# Editing a nanobody against peptide deformylase

The target is peptide deformylase from Chlamydiota, possibly a single domain of it.

Target sequence: MQATLRYYGDPILRKICRPVTVITNEIRQLTQSMIALMDKHDGVGLAAPQVGHDIRLFVLRNYIDLENDQWKLSEPRVYINPKLSFPRKKQVEEEEGCLSIPKLLYKIVRADFVVIEALDLNGNPFTEKMDGYNARVRMHENDHLNGVLFIDHLDVKTRREIKPLLKEIKKKYHLNKDIAAVKRLSLGRRS

Starting nanobody, numbered sequentially along its chain: QVQLVESGGGLVQAGGSLRLSCAASGIDLINLEMAWYRQDPGKQRALVARINVFGSTKYDDSVKGRFTISRDNAKNTVHLQMNSLKPEDTAVYYCNAYRLRTEEDYWGQGTQVTVSS

Predicted structure:
């Protein structure tokens, strides 16, 4: 089972993902491949569309506060069919990056607290309450399941400034230039 | 393989400035804690400056207000801006990366900084 990272410009990153209805061995294998790929790139979260699957699944590792401003990462966690809610209004601005949009870091405003309901790999439901950077990671990965990229949260001025960088990412990583062009032609003007 | 390569060291007069750079290959800096250490002859390496994954910085008291650590994840580099240099800043400076997932350290080969009086 192979998981290949998808980069900005790939249409899969804009899909609204489908719920997982049956947790199969293929999904378990995909999860292990996603964790390995996330770890290879030293990421802290990865959503299924980033590896070419339009299902509502993401994996992450939590930041664990040690002492003296030092941190480590938790064991990996799997979230299937997540639902987020925001019982607090407070928002904070922190830097985000994305494995699918290399070399870009920008400050993004998000809620400072999240409640997440999901299924684990055994199909058991669970609920988490999270704040800080760990809340932010969950919101970031959940956005991927709705076709939302972190750069979508930037203002118009900043989006104009990053356009050249986004074009360079498409050029560098897009073995699919011809595939994307074929898909537009096959879908006509509405693609 | 992970490599860290320092540059920007050299000889400078007291009161001058240097900018050290550390270029990483084989690993992205985005979830690494980055630091600069110094080594005086016959001593163990000592922390000079650290920047964590969230951009928070920590400095040894002897360099606060004079040195600034920064990271440029797009260029895969970390920098140490060294201002108001003193002869006692003379040392070999090492770039360090701490990988949160594996809790392992990576080290550069060091760059010499020499401050003449």

All structures and binding effects here are computed rather than measured, and may be mistaken.

## Variant 1: K58->T

Problem: What does K58->T do in the binder's CDR2 loop?

Solution: The predicted effect is negative, so the starting design remains the incumbent, the best so far. Lysine grazes target N68, and threonine grazes target D69. The cost may lie elsewhere: binder R101 loses target D39 and R61, and binder L100 loses target K72.

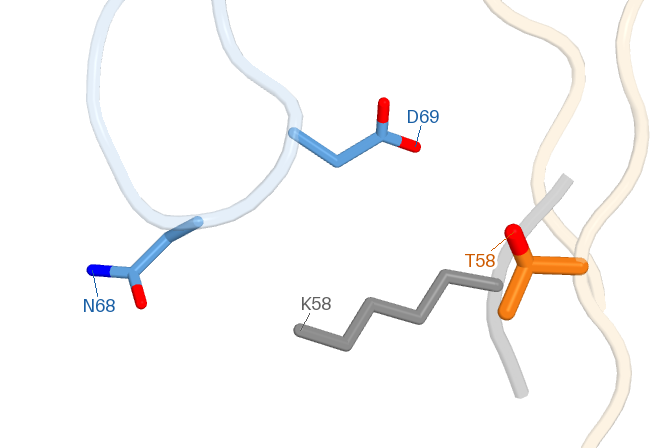
K58->T near target N68 and D69, with the old side chain gray, the new one orange and target residues blue. The close-ups each come from a single predicted structure, whose polar contacts are dashed; a bond that most other predictions lack is treated as absent in the text.

## Variant 2: R99->N

Problem: How does R99->N fare in CDR3?

Solution: It comes out far behind in the prediction. Arginine packs against target D42 and forms a salt bridge with it. The variant cannot be placed reliably, perhaps because short, neutral asparagine cannot replace that charge pair.

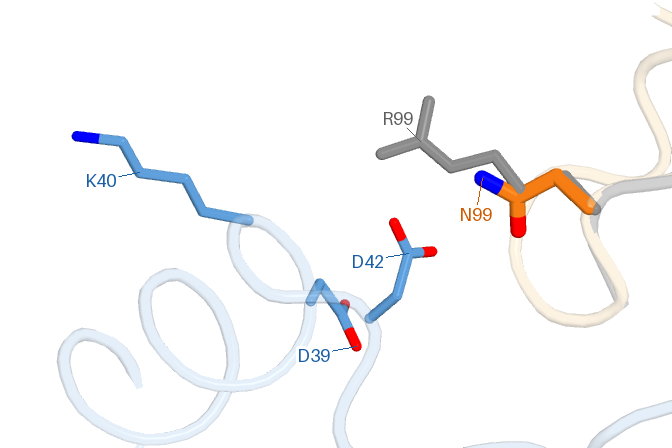
R99->N overlaid on the incumbent's pose, with target D39, K40 and D42.

## Variant 3: R101->F

Problem: What follows from an aromatic ring in CDR3, R101->F?

Solution: The variant is inferior by the score. Arginine lies against target D39, R61 and L73, pairing its charge with D39. Phenylalanine offers bulk without polarity, which may suit this partly charged patch poorly, though its placement is uncertain.

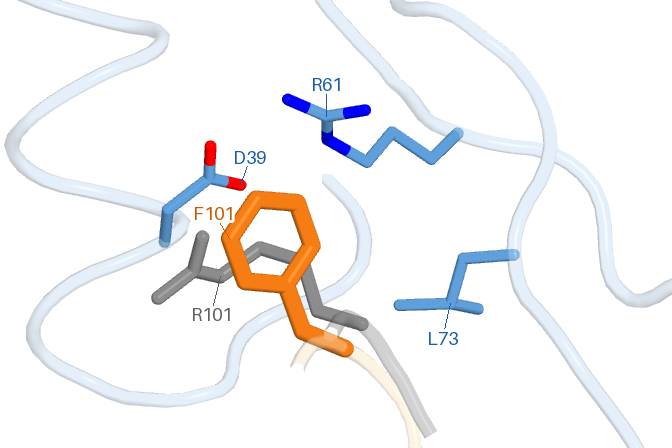
R101->F with target D39, R61 and L73.

## Variant 4: K58->L and L100->F

Problem: How do K58->L in CDR2 and L100->F in CDR3 work together?

Solution: The modelled interface deteriorates sharply. Binder K58 only brushes target N68, whereas binder L100 nestles among target Y63, W71, K72 and L73. A rigid ring might crowd that spot, but no dependable structure emerges and neither edit is tested alone.

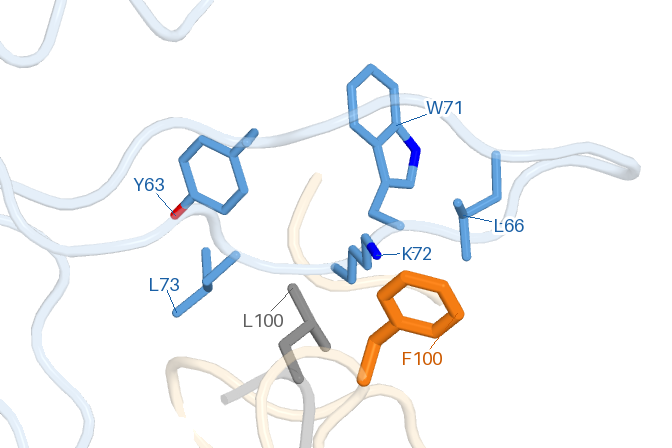
L100->F overlaid on the incumbent's pose, with target Y63, L66, W71, K72 and L73.

## Variant 5: R99->H and R101->N

Problem: What happens when R99->H and R101->N replace both CDR3 arginines?

Solution: The predicted effect is strongly negative. The arginines form salt bridges with target D42 and D39, respectively. Asparagine is neutral and histidine mostly so, which may explain why the variant finds no settled orientation.

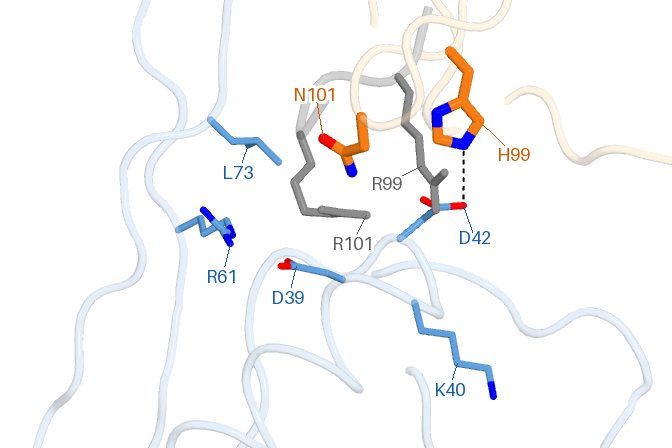
R99->H and R101->N with target D39, K40, D42, R61 and L73.

## Variant 6: N31->D and S56->G

Problem: Where does N31->D in CDR1, with S56->G in CDR2, leave the design?

Solution: It falls far behind in the prediction. Binder N31 hydrogen-bonds to target Y63 and the D42 backbone, and binder S56 to target D69. The new contacts are uncertain. Aspartate could repel target D42 and glycine lacks serine's hydroxyl, so either edit may contribute.

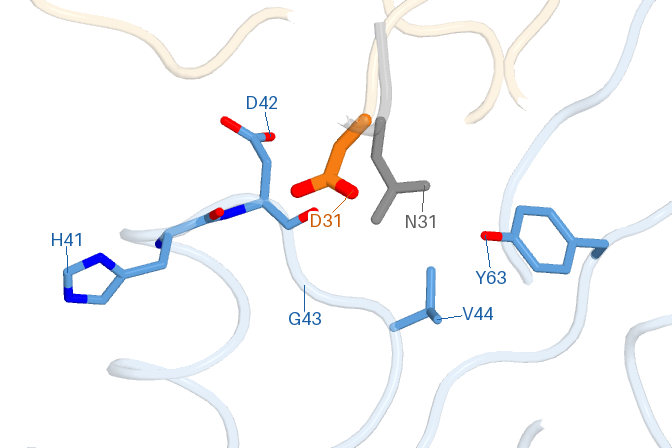
N31->D overlaid on the incumbent's pose, with target H41, D42, G43 and Y63.

## Variant 7: N52->R and R101->E

Problem: What comes of combining N52->R in CDR2 with R101->E in CDR3?

Solution: The pair is far inferior by the score, with no trustworthy placement. Binder N52 only skims target D69 and W71, and arginine might not fit there. Glutamate at 101 would likely repel target D39, the former salt-bridge partner.

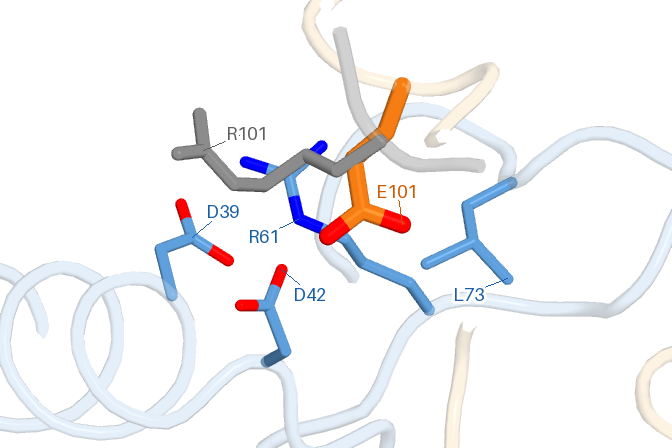
R101->E overlaid on the incumbent's pose, with target D39, D42, R61 and L73.

## Variant 8: F54->Y

Problem: What does adding a hydroxyl in CDR2, F54->Y, do?

Solution: The modelled interface deteriorates greatly. Phenylalanine sits against the rings of target Y63, W71 and Y133. They may leave no room for the hydroxyl, although tyrosine's position is unresolved.

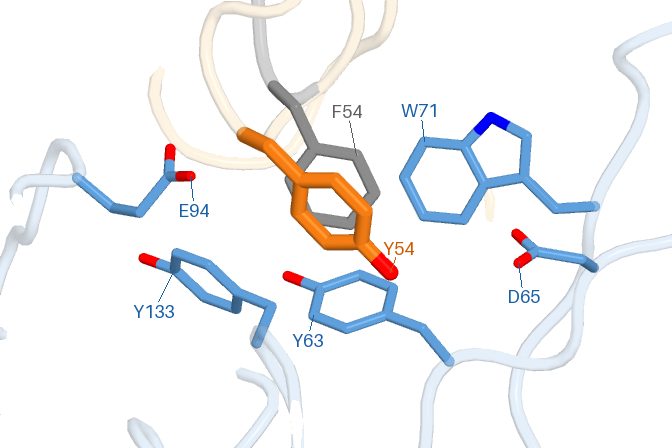
F54->Y with target Y63, D65, W71, E94 and Y133.

## Variant 9: V53->P

Problem: How does the design respond to V53->P in CDR2?

Solution: It comes out behind in the prediction, without a reliable pose. Valine's faint contact with target Y63 does not explain this. Proline may instead distort the loop's backbone.

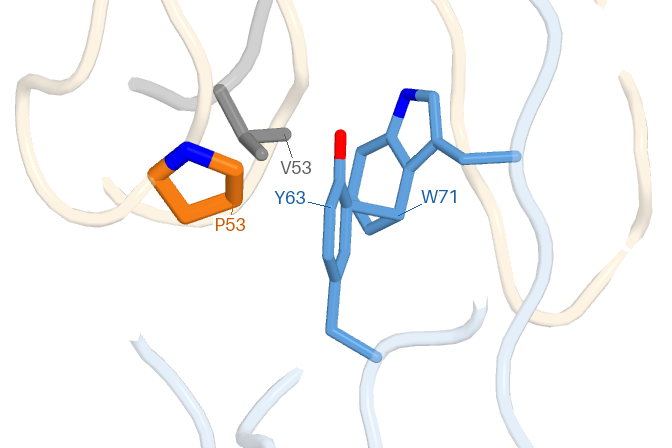
V53->P with target Y63 and W71.

## Variant 10: F54->R

Problem: What if F54->R brings a positive charge into CDR2?

Solution: The predicted effect is large and negative. Phenylalanine's packing with target Y63, W71 and Y133 gives way to no clear arrangement. A long, charged side chain may be hard to accommodate among these rings.

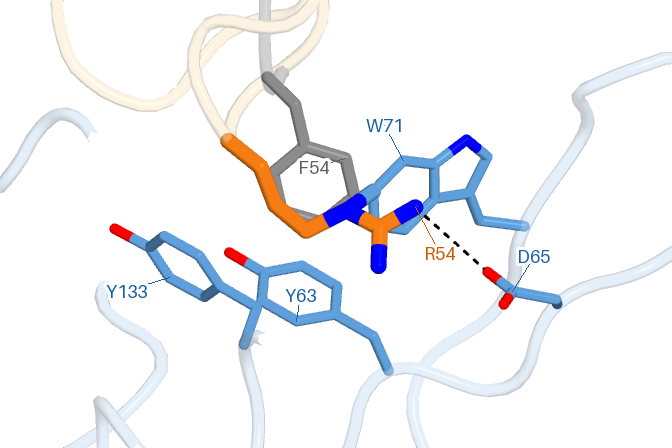
F54->R with target Y63, D65, W71 and Y133.

## Variant 11: N52->Y and R99->T

Problem: How does N52->Y in CDR2 fare alongside R99->T in CDR3?

Solution: By the score, it is much inferior. Tyrosine adds bulk where asparagine scarcely meets target D69 and W71, and threonine cannot keep the salt bridge to target D42. Either could be responsible, and the new geometry is uncertain.

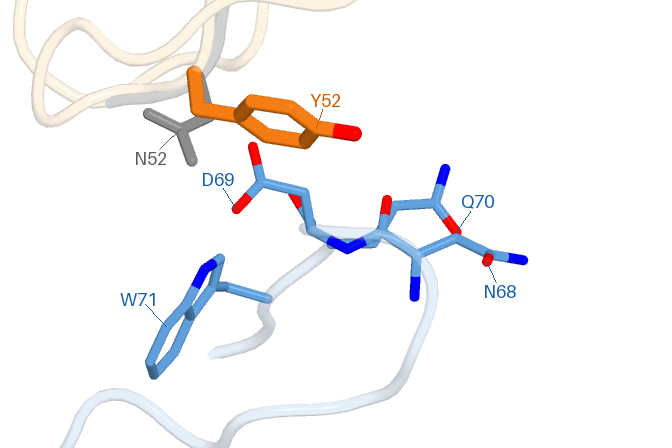
N52->Y overlaid on the incumbent's pose, with target N68, D69, Q70 and W71.

## Variant 12: F54->N

Problem: What does a smaller, polar residue do in CDR2, with F54->N?

Solution: The prediction is about level, and the incumbent stays. Asparagine keeps target W71 and Y133, loses Y63, and hydrogen-bonds to target E94 and, backbone to backbone, E95. Binder R50 and V53 gain packing while binder L100 and R101 lose contacts, so the changes may cancel.

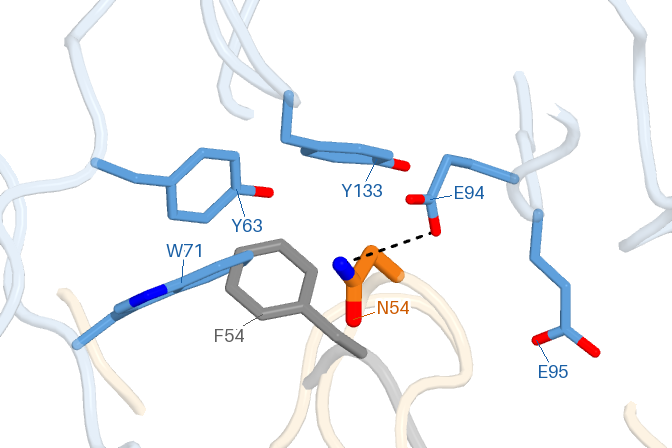
F54->N with target Y63, W71, E94, E95 and Y133.

## Variant 13: R50->L

Problem: What results from R50->L in CDR2?

Solution: The modelled interface deteriorates severely, leaving no credible pose. Arginine's light contact with target N68 and Q70 does not account for so large a loss.

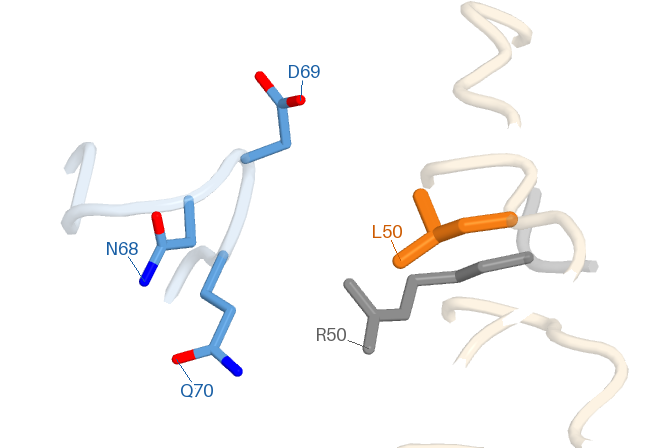
R50->L with target N68, D69 and Q70.

## Variant 14: I30->W and G55->K

Problem: How do two larger residues fare, I30->W in CDR1 and G55->K in CDR2?

Solution: The predicted effect is positive, and both edits enter the incumbent. Tryptophan keeps isoleucine's contact with target L105 and extends to E96 and G97. Lysine forms a salt bridge with target E95, where glycine had no steady partner. Either gain may outweigh the lost bridge between binder R101 and target D39.

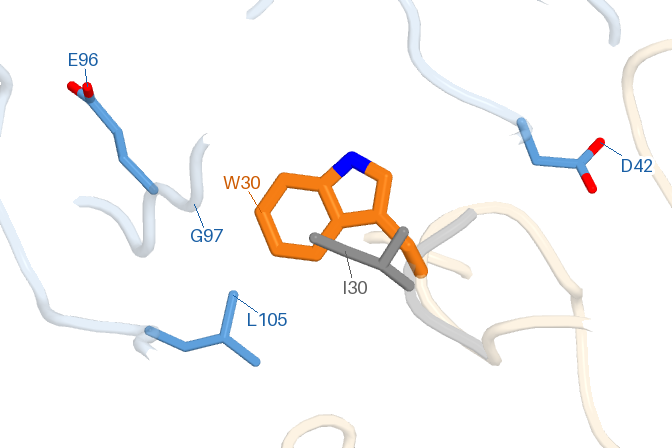
I30->W with target D42, E96, G97 and L105.

## Variant 15: F54->G

Problem: What happens when F54->G removes a CDR2 side chain?

Solution: The modelled interface improves, and the edit is kept. Glycine gives up the packing with target Y63, W71 and Y133, only brushing the last. The binder shifts: its W30 leaves target E96 for L99, P102 and K103, while its N31 and R50 lose hydrogen bonds. Removing the ring may let the tryptophan settle more snugly.

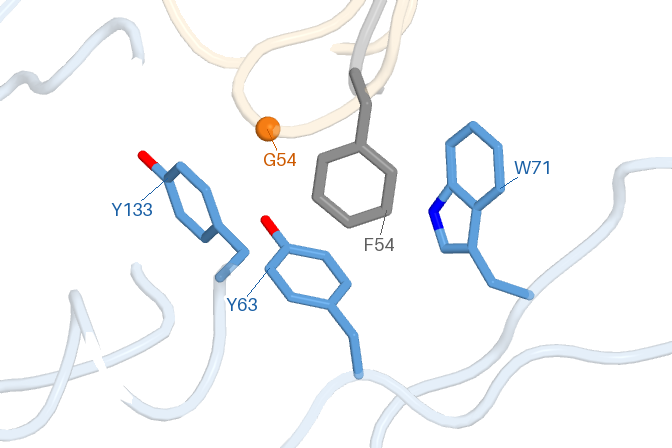
F54->G with target Y63, W71 and Y133.

## Variant 16: R99->S

Problem: How does R99->S in CDR3 compare with the incumbent?

Solution: It is inferior by the score and is dropped. Serine hydrogen-bonds to target D42, probably a poor substitute for arginine's salt bridge and packing. Binder L100 also loses target W71, and binder R101 trades target L73 for K40.

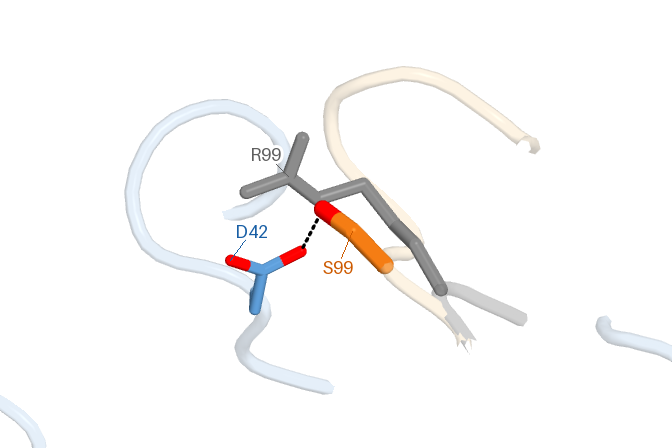
R99->S with target D42.

## Variant 17: Y98->R

Problem: What does Y98->R do in CDR3?

Solution: It comes out ahead in the prediction and becomes the incumbent. Tyrosine has no lasting target contact, whereas flexible arginine hydrogen-bonds to the target W71 backbone. Binder E33 gains a hydrogen bond to target Q70, and binder R50 switches from the backbone of target D69 to that of N68. These bonds may outweigh losses such as binder K58's salt bridge to target D69.

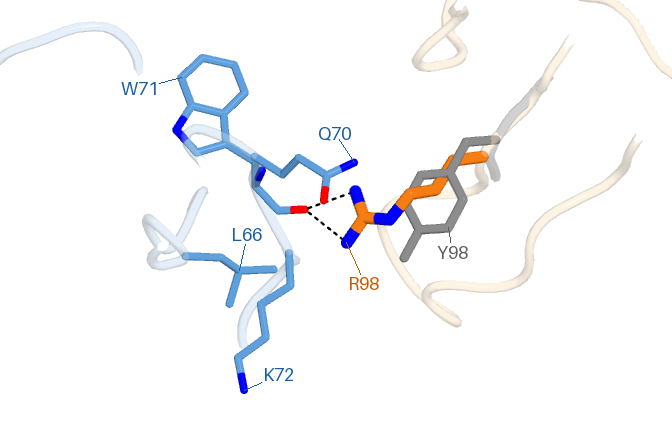
Y98->R with target L66, Q70, W71 and K72.

## Variant 18: V53->N

Problem: What follows from V53->N in CDR2?

Solution: The predicted effect is negative, so valine stays. In the incumbent it rests against target E95 and L105, while asparagine keeps only L105. Binder N73 also loses its hydrogen bond to the target K103 backbone. Valine's branched, nonpolar shape may fit better.

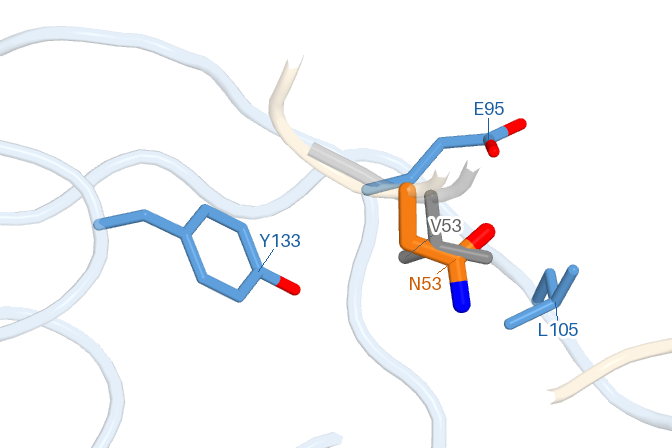
V53->N with target E95, L105 and Y133.

## What this target wants from a binder

The best design is variant 17, carrying I30->W, F54->G, G55->K and Y98->R. It comes out far ahead of the start in the prediction, with a confidently modelled interface.

Final sequence: QVQLVESGGGLVQAGGSLRLSCAASGIDLWNLEMAWYRQDPGKQRALVARINVGKSTKYDDSVKGRFTISRDNAKNTVHLQMNSLKPEDTAVYYCNARRLRTEEDYWGQGTQVTVSS

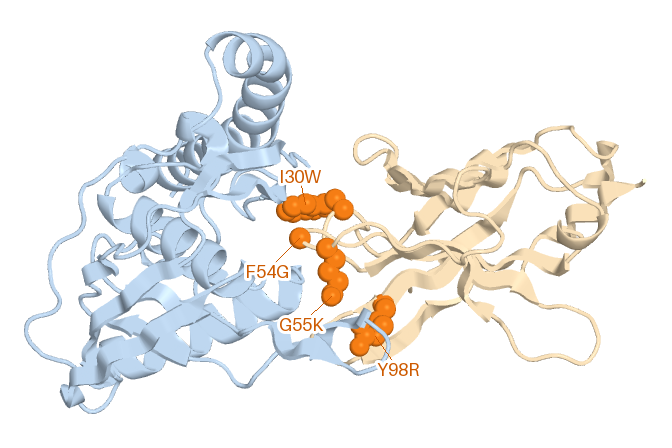
The final complex, with the target pale blue, the binder pale orange and side chains that differ from the start as orange spheres.

The predictions favor positive side chains facing the target's acidic residues. Binder R99 pairs with target D42, binder R101 with target D39, and binder K55, in the final pose, with target D65 and D69.

They also favor nonpolar packing: a broad ring at binder 30 against target G97, L99, P102, K103 and L105, valine at 53 beside target L105, and leucine at 100 against target Y63, W71 and L73. Hydrogen-bond donors at binder N31, R50, R98 and framework N73 engage the target's backbone, while binder E33 bonds to target Q70.

At binder 54, the predictions favor a small residue: glycine helps, at least alongside W30 and K55, and asparagine is tolerated, while tyrosine and arginine fare badly. They also weigh against replacing binder R50, V53, K58, R99 or R101, even where the existing contact looks slight.